# Recognition of cytochrome c-552 by a nanobody

The target was cytochrome c-552 from Deinococci, a heme-containing electron carrier. Its binding site combined helical surface with loops, presenting aromatic, aliphatic and proline side chains among polar groups.

Target sequence: MRHKGWAYALAILGLGLSFAQTGQALYGQFCASCHQTNGQGLPKTFPPLAGHVQEILAQKDGRTYLMDVVLFGLQGAIQVKGQAYNGVMPAWGPQLKDDQIAAILNYLAQAFGNKPPKGFKPYTAAEVAKERAKKLTPDKVYALRKALKL

Starting nanobody (VHH) sequence: QVQLVESGGGLVQAGGSLRLSCAASRRVLSIYSMAWFRQAPGKEREFVAKIRWSGGSTTYGDSVKGRFTISRDKGKNTVYLQMDSLKPEDTAVYYCAAVAFVRFRGMIVPRLYWGQGTQVTVSS

Co-folded model of the target and the binder:
């Protein structure tokens, strides 16, 4: 009884002291100002994430591309659901930790009516750390986007 | 906090011109881009034009291409919309929008700001 009570108290206290912000909360803080809380974006300005993240993740290299957009940014003309967008997505790698980026990506995979592809595995901080080390430029991320069948 | 102040709206006859201005607060803003949107009664907000602050590249909505011109004055933190060959269907409240970088919890993050809107009415 005493040991079990301590174990519960330590677990609760540990969770309270080491808050991992949810992907939804991080999206609200860093992404929603542009992509909106509902992921619909703004016409011609900020692409929708609703219904688009699943299109990205269905592509062979889409998992890596989505991570690269958040880490390194994106610039150049793209098509999203038949509409043209030609702006710059800022790089978030310098501002966010690996686990925070993984949390955002995992939220995006299932948010806004998106359905992750069959066999989708959650992003991990280790996966983000490995990709961060590549130090891609927005131009390189744009080339990856253009290689996708979107 | 960033404030956007629109001006230049009003009543004009079809075929006429108006120039809208939108000034952003200077010292609290690192501007990434500015844009104009419009909303007529009972309709969804429509994209009009956008300008990238650093490079000056522009994008226009299909309904206004060739008639409207967006420009900026970086020194005044001001975006302009020159509206020529106005039509009654251009009647709407025109909103200025800005993407600006701000400090949040020790981080630098982009935020979207909206102006209050200015009425443009085009009579036939």
């Amino acid at each position: 009884m005493r040991h079990k009570g301590w174990a519960y108290a330590l677990a609760i206290l540990g969770l309270g002291l080491s808050f991992a912000q949810t992907g939804q909360a991080l999206y609200g803080q860093f992404c929603a100002s542009c992509h909106q809380t509902n992921g619909q974006g703004l016409p011609k300005t900020f692409p929708p994430l609703a219904g688009h993240v699943q299109e990205i993740l269905a592509q062979k290299d889409g998992r890596t591309y989505l991570m690269d957009v958040v880490l390194f940014g994106l610039q150049g003309a793209i098509q999203v659901k038949g509409q043209a967008y030609n702006g710059v997505m800022p790089a978030w790698g310098p501002q966010l930790k690996d686990d925070q980026i993984a949390a955002i990506l995992n939220y995006l995979a299932q948010a806004f009516g998106n359905k992750p592809p069959k066999g989708f595995k959650p992003y991990t901080a280790a996966e983000v750390a490995k990709e961060r080390a590549k130090k891609l430029t927005p131009d390189k991320v744009y080339a990856l986007r253009k290689a996708l069948k979107l | 906090q960033v404030q956007l102040v629109e001006s230049g709206g009003g009543l004009v006859q079809a075929g006429g011109s108006l120039r809208l201005s939108c000034a952003a607060s200077r010292r609290v803003l690192s501007i990434y881009s500015m844009a104009w949107f419009r909303q007529a009664p009972g309709k969804e907000r429509e994209f009009v034009a956008k300008i990238r602050w650093s490079g000056g590249s522009t994008t226009y909505g299909d309904s206004v291409k060739g008639r409207f011109t967006i420009s900026r004055d970086k020194g005044k933190n001001t975006v302009y919309l020159q509206m020529d060959s106005l039509k009654p269907e251009d009647t709407a409240v025109y909103y200025c929008a800005a993407v600006a970088f701000v400090r949040f919890r020790g981080m630098i993050v982009p935020r979207l700001y909206w102006g209050q809107g200015t009425q443009v009415t085009v009579s036939s």

All structures were computed, and outcomes reflect predicted interface scores, not measured affinities. Each variant was made from, and compared with, the baseline, the best design up to that point. Numbering is sequential along each chain and follows no antibody scheme.

## 1. Val99 to Ala

Mutating Val99 to Ala in the binder's CDR3 loop raised predicted affinity, and the variant became the baseline. Valine had rested against target Phe46, whereas alanine only grazed it. Reduced contact did not itself explain the gain, although the smaller residue may have let the loop settle differently.

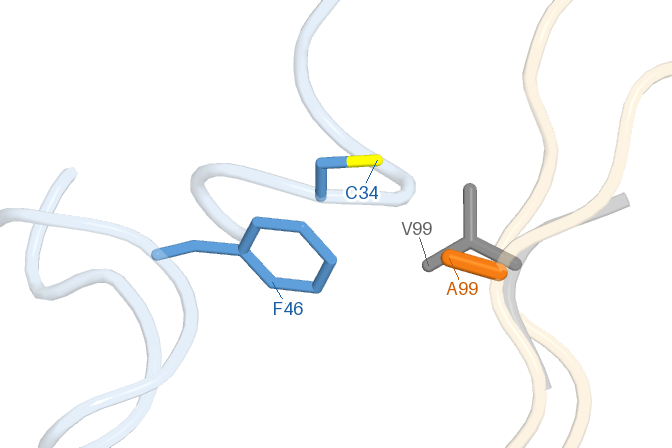
Val99 to Ala beside target Cys34 and Phe46, with the old side chain gray, the new one orange and target residues blue. The close-ups each come from a single predicted structure, whose polar contacts are dashed; only those that persist from model to model count as bonds in the text.

## 2. Pro110 to Leu

Changing Pro110 to Leu in CDR3 left the score essentially unchanged, and proline was retained. Proline had met target Pro90 and Trp92; leucine met Pro90 and Cys34, while binder Tyr32 gained a hydrogen bond to the target's Val88 backbone. Gains and losses plausibly cancelled.

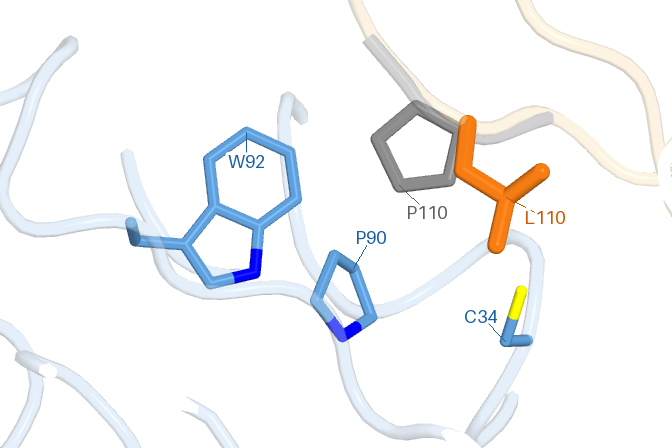
Pro110 to Leu, with target Cys34, Pro90 and Trp92.

## 3. Leu112 to Ser

The CDR3 mutation Leu112 to Ser scored far below the baseline. Leucine had lain against target Ser33, Leu42 and Phe46, with its backbone hydrogen-bonded to Ser33. The variant could not be placed reliably. Serine retains the same backbone groups, so the likely cause was lost nonpolar bulk.

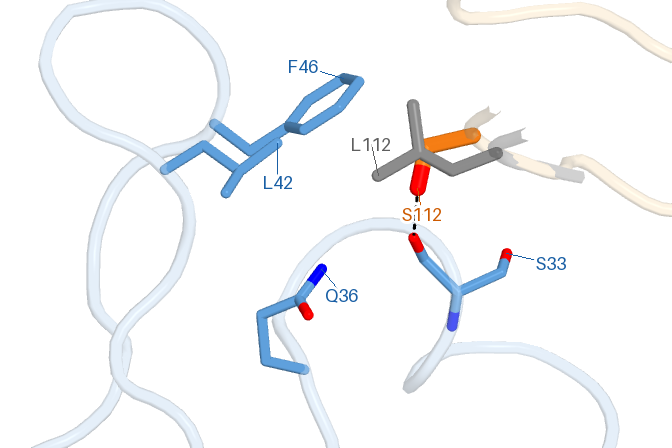
Leu112 to Ser, with target Ser33, Leu42 and Phe46.

## 4. Phe104 to Leu and Arg111 to Asn

Together, Phe104 to Leu and Arg111 to Asn in CDR3 were predicted to destabilize the complex. Phenylalanine had brushed target Gln29, and arginine had hydrogen-bonded to that residue's backbone. The new binding geometry was uncertain, and the two effects could not be separated.

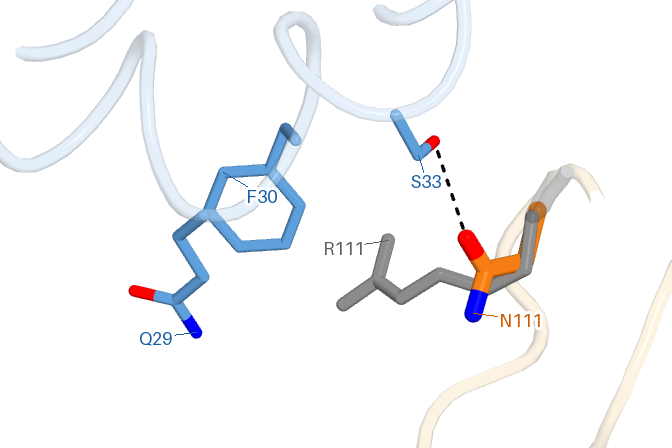
Arg111 to Asn, with target Gln29, Phe30 and Ser33.

## 5. Val109 to Phe

With Val109 to Phe in CDR3, predicted affinity fell. Valine had nestled against target Phe30 and Trp92, but no dependable arrangement emerged for phenylalanine. Aromatic neighbors do not guarantee room for another ring, and this one may have been too large.

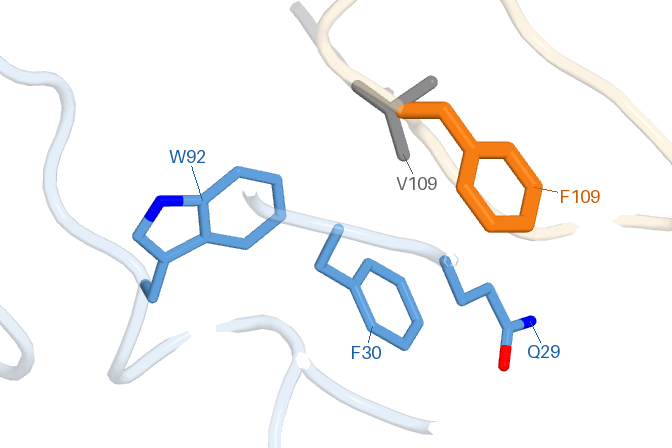
Val109 to Phe, with target Gln29, Phe30 and Trp92.

## 6. Phe101 to Tyr

The variant carrying Phe101 to Tyr in CDR3 was inferior by the score. Both rings lay against target Pro90, so the contacts left the difference unexplained. The added hydroxyl may have lost contact with water without finding a partner.

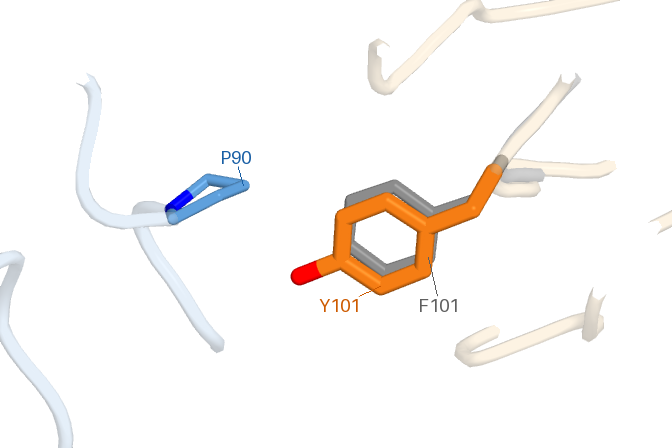
Phe101 to Tyr, with target Pro90.

## 7. Ala99 to Thr and Met107 to Gly

Combining Ala99 to Thr and Met107 to Gly in CDR3 made little difference to the score, and neither was kept. Threonine restored closer contact with target Phe46. Glycine gave up methionine's contact with target Phe30 and scarcely reached Gln95.

Elsewhere, binder Phe101 and Val109 parted from target Pro90 and Phe30, respectively, and the binder's Ile108 backbone lost its hydrogen bond to target Gln95. Why these losses cost so little was unclear.

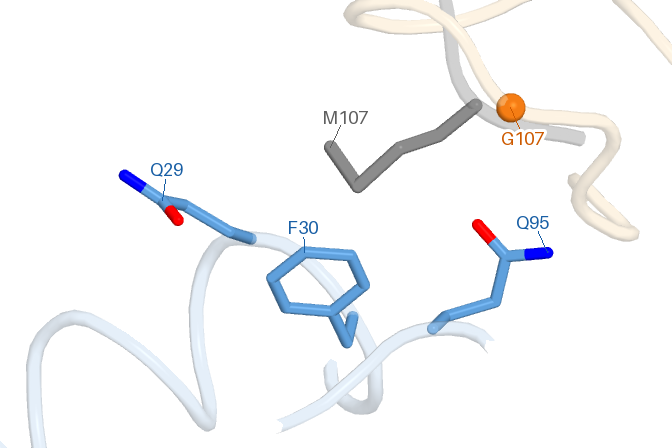
Met107 to Gly, with target Gln29, Phe30 and Gln95.

## 8. Tyr32 to His and Leu112 to Gln

With Tyr32 to His in CDR1 and Leu112 to Gln in CDR3, predicted affinity fell steeply. Tyrosine had only skimmed target Cys34 and Val88, whereas leucine had engaged Ser33, Leu42 and Phe46. No trustworthy model of the complex resulted. A polar amide facing that largely hydrophobic patch was the likelier liability, given the serine result, though histidine may have contributed.

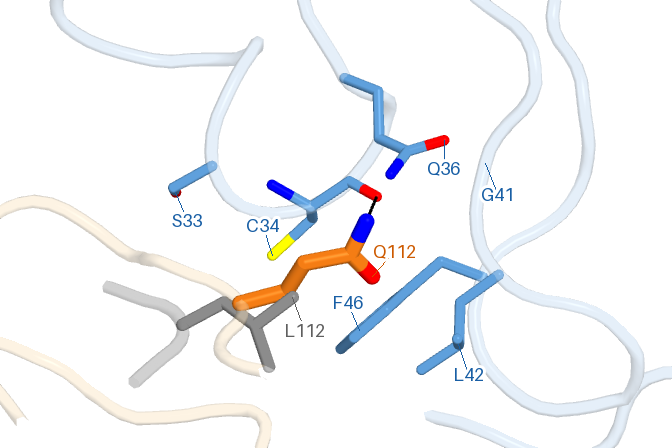
Leu112 to Gln, with target residues including Ser33, Leu42 and Phe46.

## 9. Leu112 to Tyr

Mutation of Leu112 to Tyr was predicted to stabilize the complex and was carried forward. Tyrosine preserved the backbone hydrogen bond to target Ser33 and the contacts with Leu42 and Phe46, while also reaching Cys34 and Thr45. Its broad ring probably covered the patch more fully.

Elsewhere, binder Phe47 met target Pro43, binder Phe104 met target Phe30, and binder Arg52 formed a hydrogen bond to the target's Asn86 backbone.

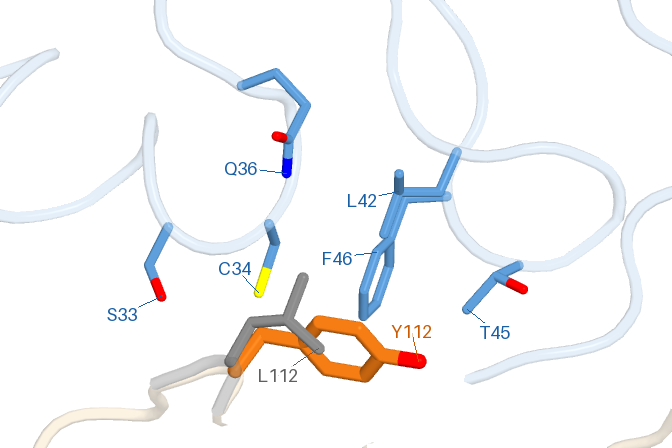
Leu112 to Tyr, with target Ser33, Cys34, Leu42, Thr45 and Phe46.

## 10. Gly55 to Asp and Phe104 to Tyr

The variant pairing Gly55 to Asp in CDR2 with Phe104 to Tyr in CDR3 was superior by the score, and both mutations entered the baseline. Tyrosine kept the contact with target Phe30, leaned against Gln29 and hydrogen-bonded to it. Binder Tyr32 also gained contact with target Val88. Position 55 made no persistent contact in either form, making tyrosine the more plausible contributor, although neither mutation was tested alone.

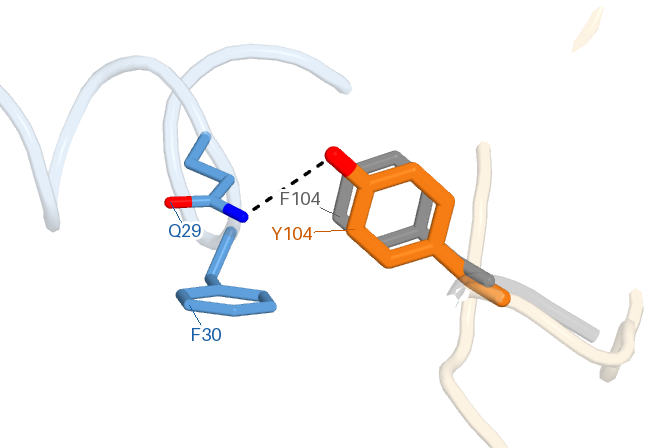
Phe104 to Tyr, with target Gln29 and Phe30.

## 11. Ala100 to Val and Pro110 to Leu

Introduced together in CDR3, Ala100 to Val and Pro110 to Leu scored far below the baseline. Neither residue at 100 engaged the target consistently, and leucine kept target Pro90 but lost Trp92. Binder Tyr32 and Phe101 both left Pro90, and binder Arg52 lost a hydrogen bond to target Asn86. Because leucine alone had been tolerated earlier, the penalty may have come from valine, the altered baseline or their combination with leucine.

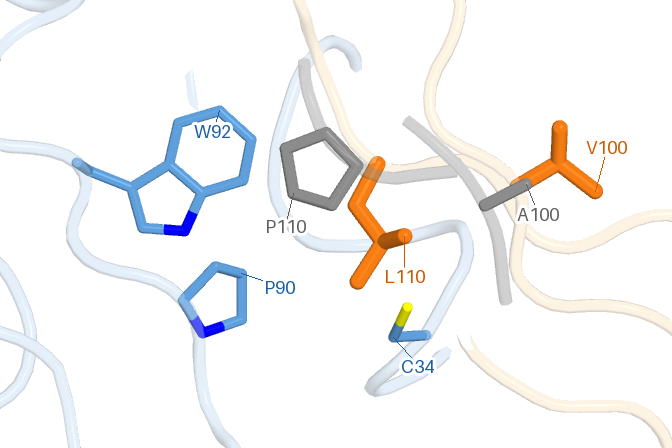
Pro110 to Leu and Ala100 to Val, with target Cys34, Pro90 and Trp92.

## 12. Arg111 to Thr

Changing Arg111 to Thr was predicted to destabilize the complex severely. Arginine had donated a hydrogen bond to the backbone of target Gln29, and the variant had no well-defined binding mode. Threonine can also donate hydrogen bonds, but was probably too short to span the gap.

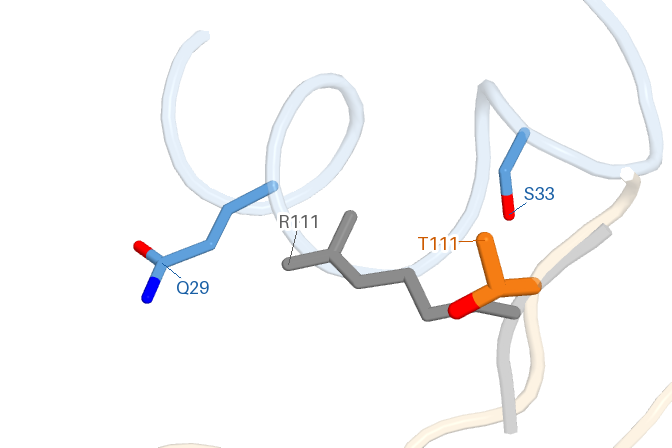
Arg111 to Thr, with target Gln29 and Ser33.

## 13. Tyr104 to Ser

On mutation of Tyr104 to Ser, predicted affinity fell sharply. Tyrosine's contacts with target Gln29 and Phe30, including the hydrogen bond to Gln29, gave way to no lasting interaction. A hydroxyl alone appeared insufficient without the ring that positioned it and supplied packing surface.

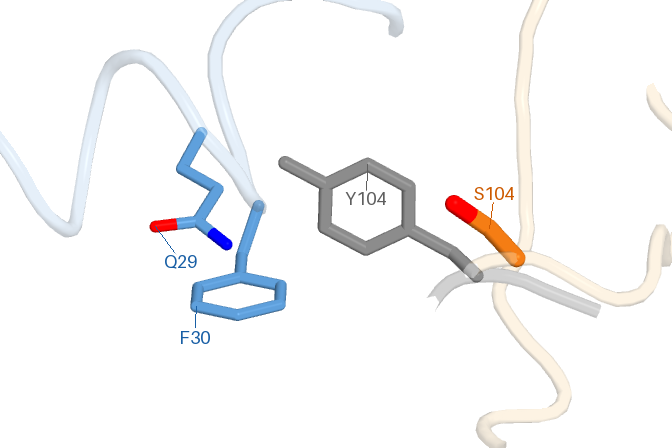
Tyr104 to Ser, with target Gln29 and Phe30.

## 14. Tyr112 to Arg

The Tyr112 to Arg variant was greatly inferior by the score. Tyrosine had covered target Ser33, Cys34, Leu42 and Phe46, whereas arginine's placement remained unresolved. Size alone apparently did not suffice, and burying a charge against this mostly nonpolar surface would be expected to be costly.

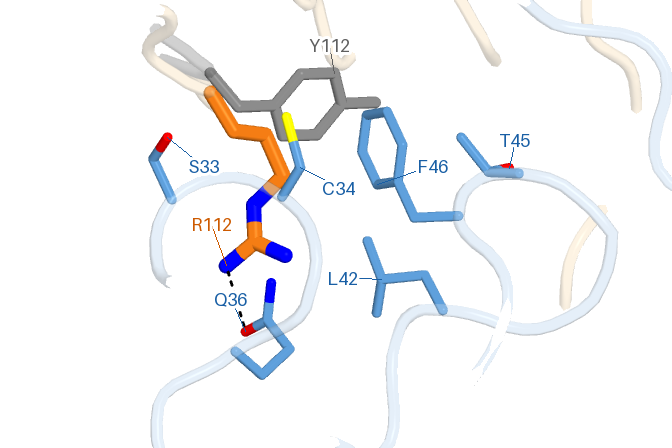
Tyr112 to Arg, with target Ser33, Cys34, Leu42 and Phe46.

## 15. Tyr32 to Val and Val102 to Ile

A variant with Tyr32 to Val in CDR1 and Val102 to Ile in CDR3 scored below the baseline. Valine at 32 retained target Val88 but no longer reached Pro90, and binder Tyr104 lost its hydrogen bond to target Gln29. Position 102 had no regular target partner before or after, which pointed tentatively to the missing ring at 32.

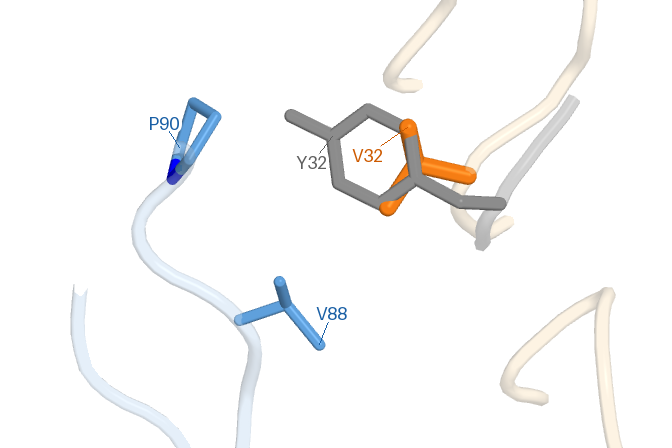
Tyr32 to Val, with target Val88 and Pro90.

## 16. Tyr112 to Leu

Reverting Tyr112 to Leu lowered predicted affinity. Leucine maintained the backbone hydrogen bond to target Ser33 and touched Ser33 and Phe46, but lost Cys34 and Leu42. Binder Tyr32 also separated from target Pro90, and binder Arg52 lost its bond to the target's Asn86 backbone. The reversal supported the view that the ring helped seat the wider interface.

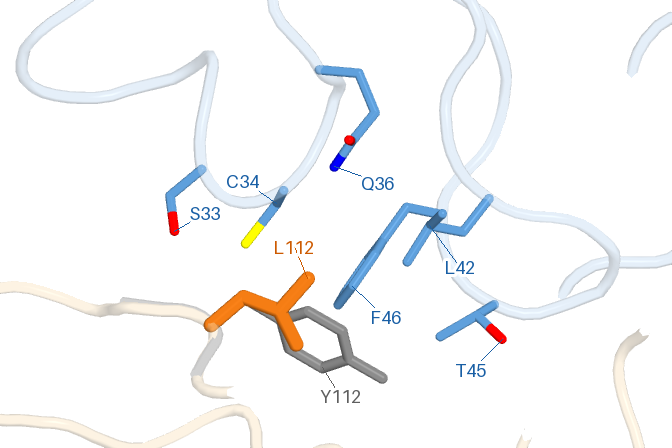
Tyr112 to Leu, with target Ser33, Cys34, Leu42 and Phe46.

## 17. Arg111 to Val

The mutation Arg111 to Val put the score far below the baseline. Valine's side chain cannot replace arginine's hydrogen bond to the target's Gln29 backbone, and the complex could not be modelled with confidence. As with threonine, lost reach or lost charge may have been responsible.

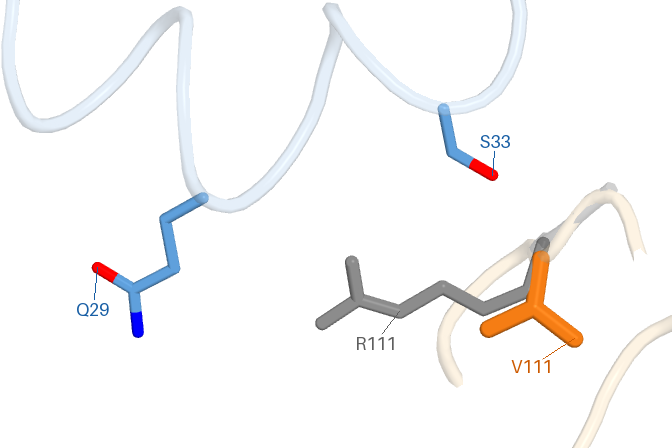
Arg111 to Val, with the variant superimposed on the earlier design's pose beside target Gln29 and Ser33.

## 18. Arg105 to Leu and Pro110 to Leu

Jointly, Arg105 to Leu and Pro110 to Leu in CDR3 were predicted to destabilize the complex greatly. Position 105 lost a glancing contact with target Gln29, and position 110 kept target Pro90 but lost Trp92. Framework Phe37 and Phe47 lost target Leu42 and Pro43, respectively, and binder Arg52 lost a hydrogen bond to target Asn86. These scattered losses suggested a shift of the binder that could not be assigned to either mutation alone.

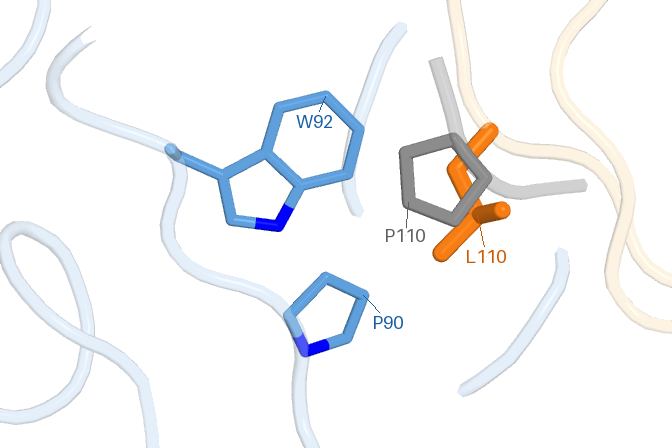
Pro110 to Leu, with target Pro90 and Trp92.

## The resulting design and its interface

The best design overall was variant 10, which scored far above the starting nanobody and had a confidently predicted interface. It carried Val99 to Ala, Leu112 to Tyr, Gly55 to Asp and Phe104 to Tyr.

Final sequence: QVQLVESGGGLVQAGGSLRLSCAASRRVLSIYSMAWFRQAPGKEREFVAKIRWSDGSTTYGDSVKGRFTISRDKGKNTVYLQMDSLKPEDTAVYYCAAAAFVRYRGMIVPRYYWGQGTQVTVSS

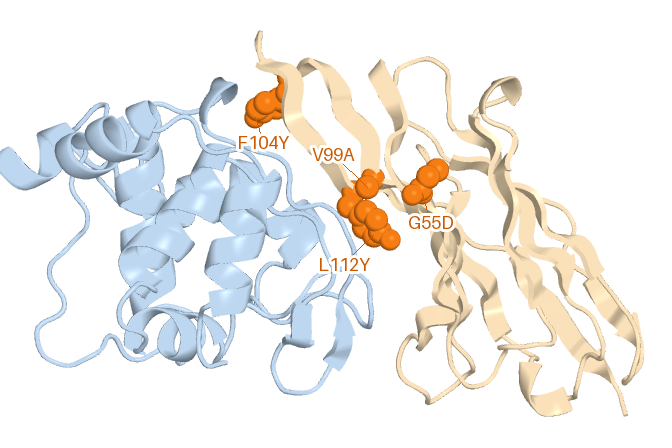
The whole final complex, with the target pale blue, the binder pale orange and side chains that differ from the start as orange spheres.

The predictions favored an interface carried by CDR3, especially positions 104, 111 and 112. At 112 they favored a broad, uncharged ring over target Cys34, Leu42 and Phe46, with leucine second best. At 111 they favored arginine, a long donor reaching the target's Gln29 backbone. At 104 they favored an aromatic ring against target Phe30, probably best with a hydroxyl for Gln29.

Around this core, the scores preferred small Ala99, compact Val109 and phenylalanine over tyrosine at 101. Binder Tyr32 and Pro110, both against target Pro90, were the safer choices, although the evidence came from paired mutations. Framework Phe37, Phe47 and Trp114 and CDR2 Lys50 met the target's Leu42 to Lys44 loop, and binder Arg52 bonded to target Asn86, but none was varied.

The predictions argued against small polar or charged residues at 112, short side chains at 111, removal of the ring at 104 and a bulky ring at 109.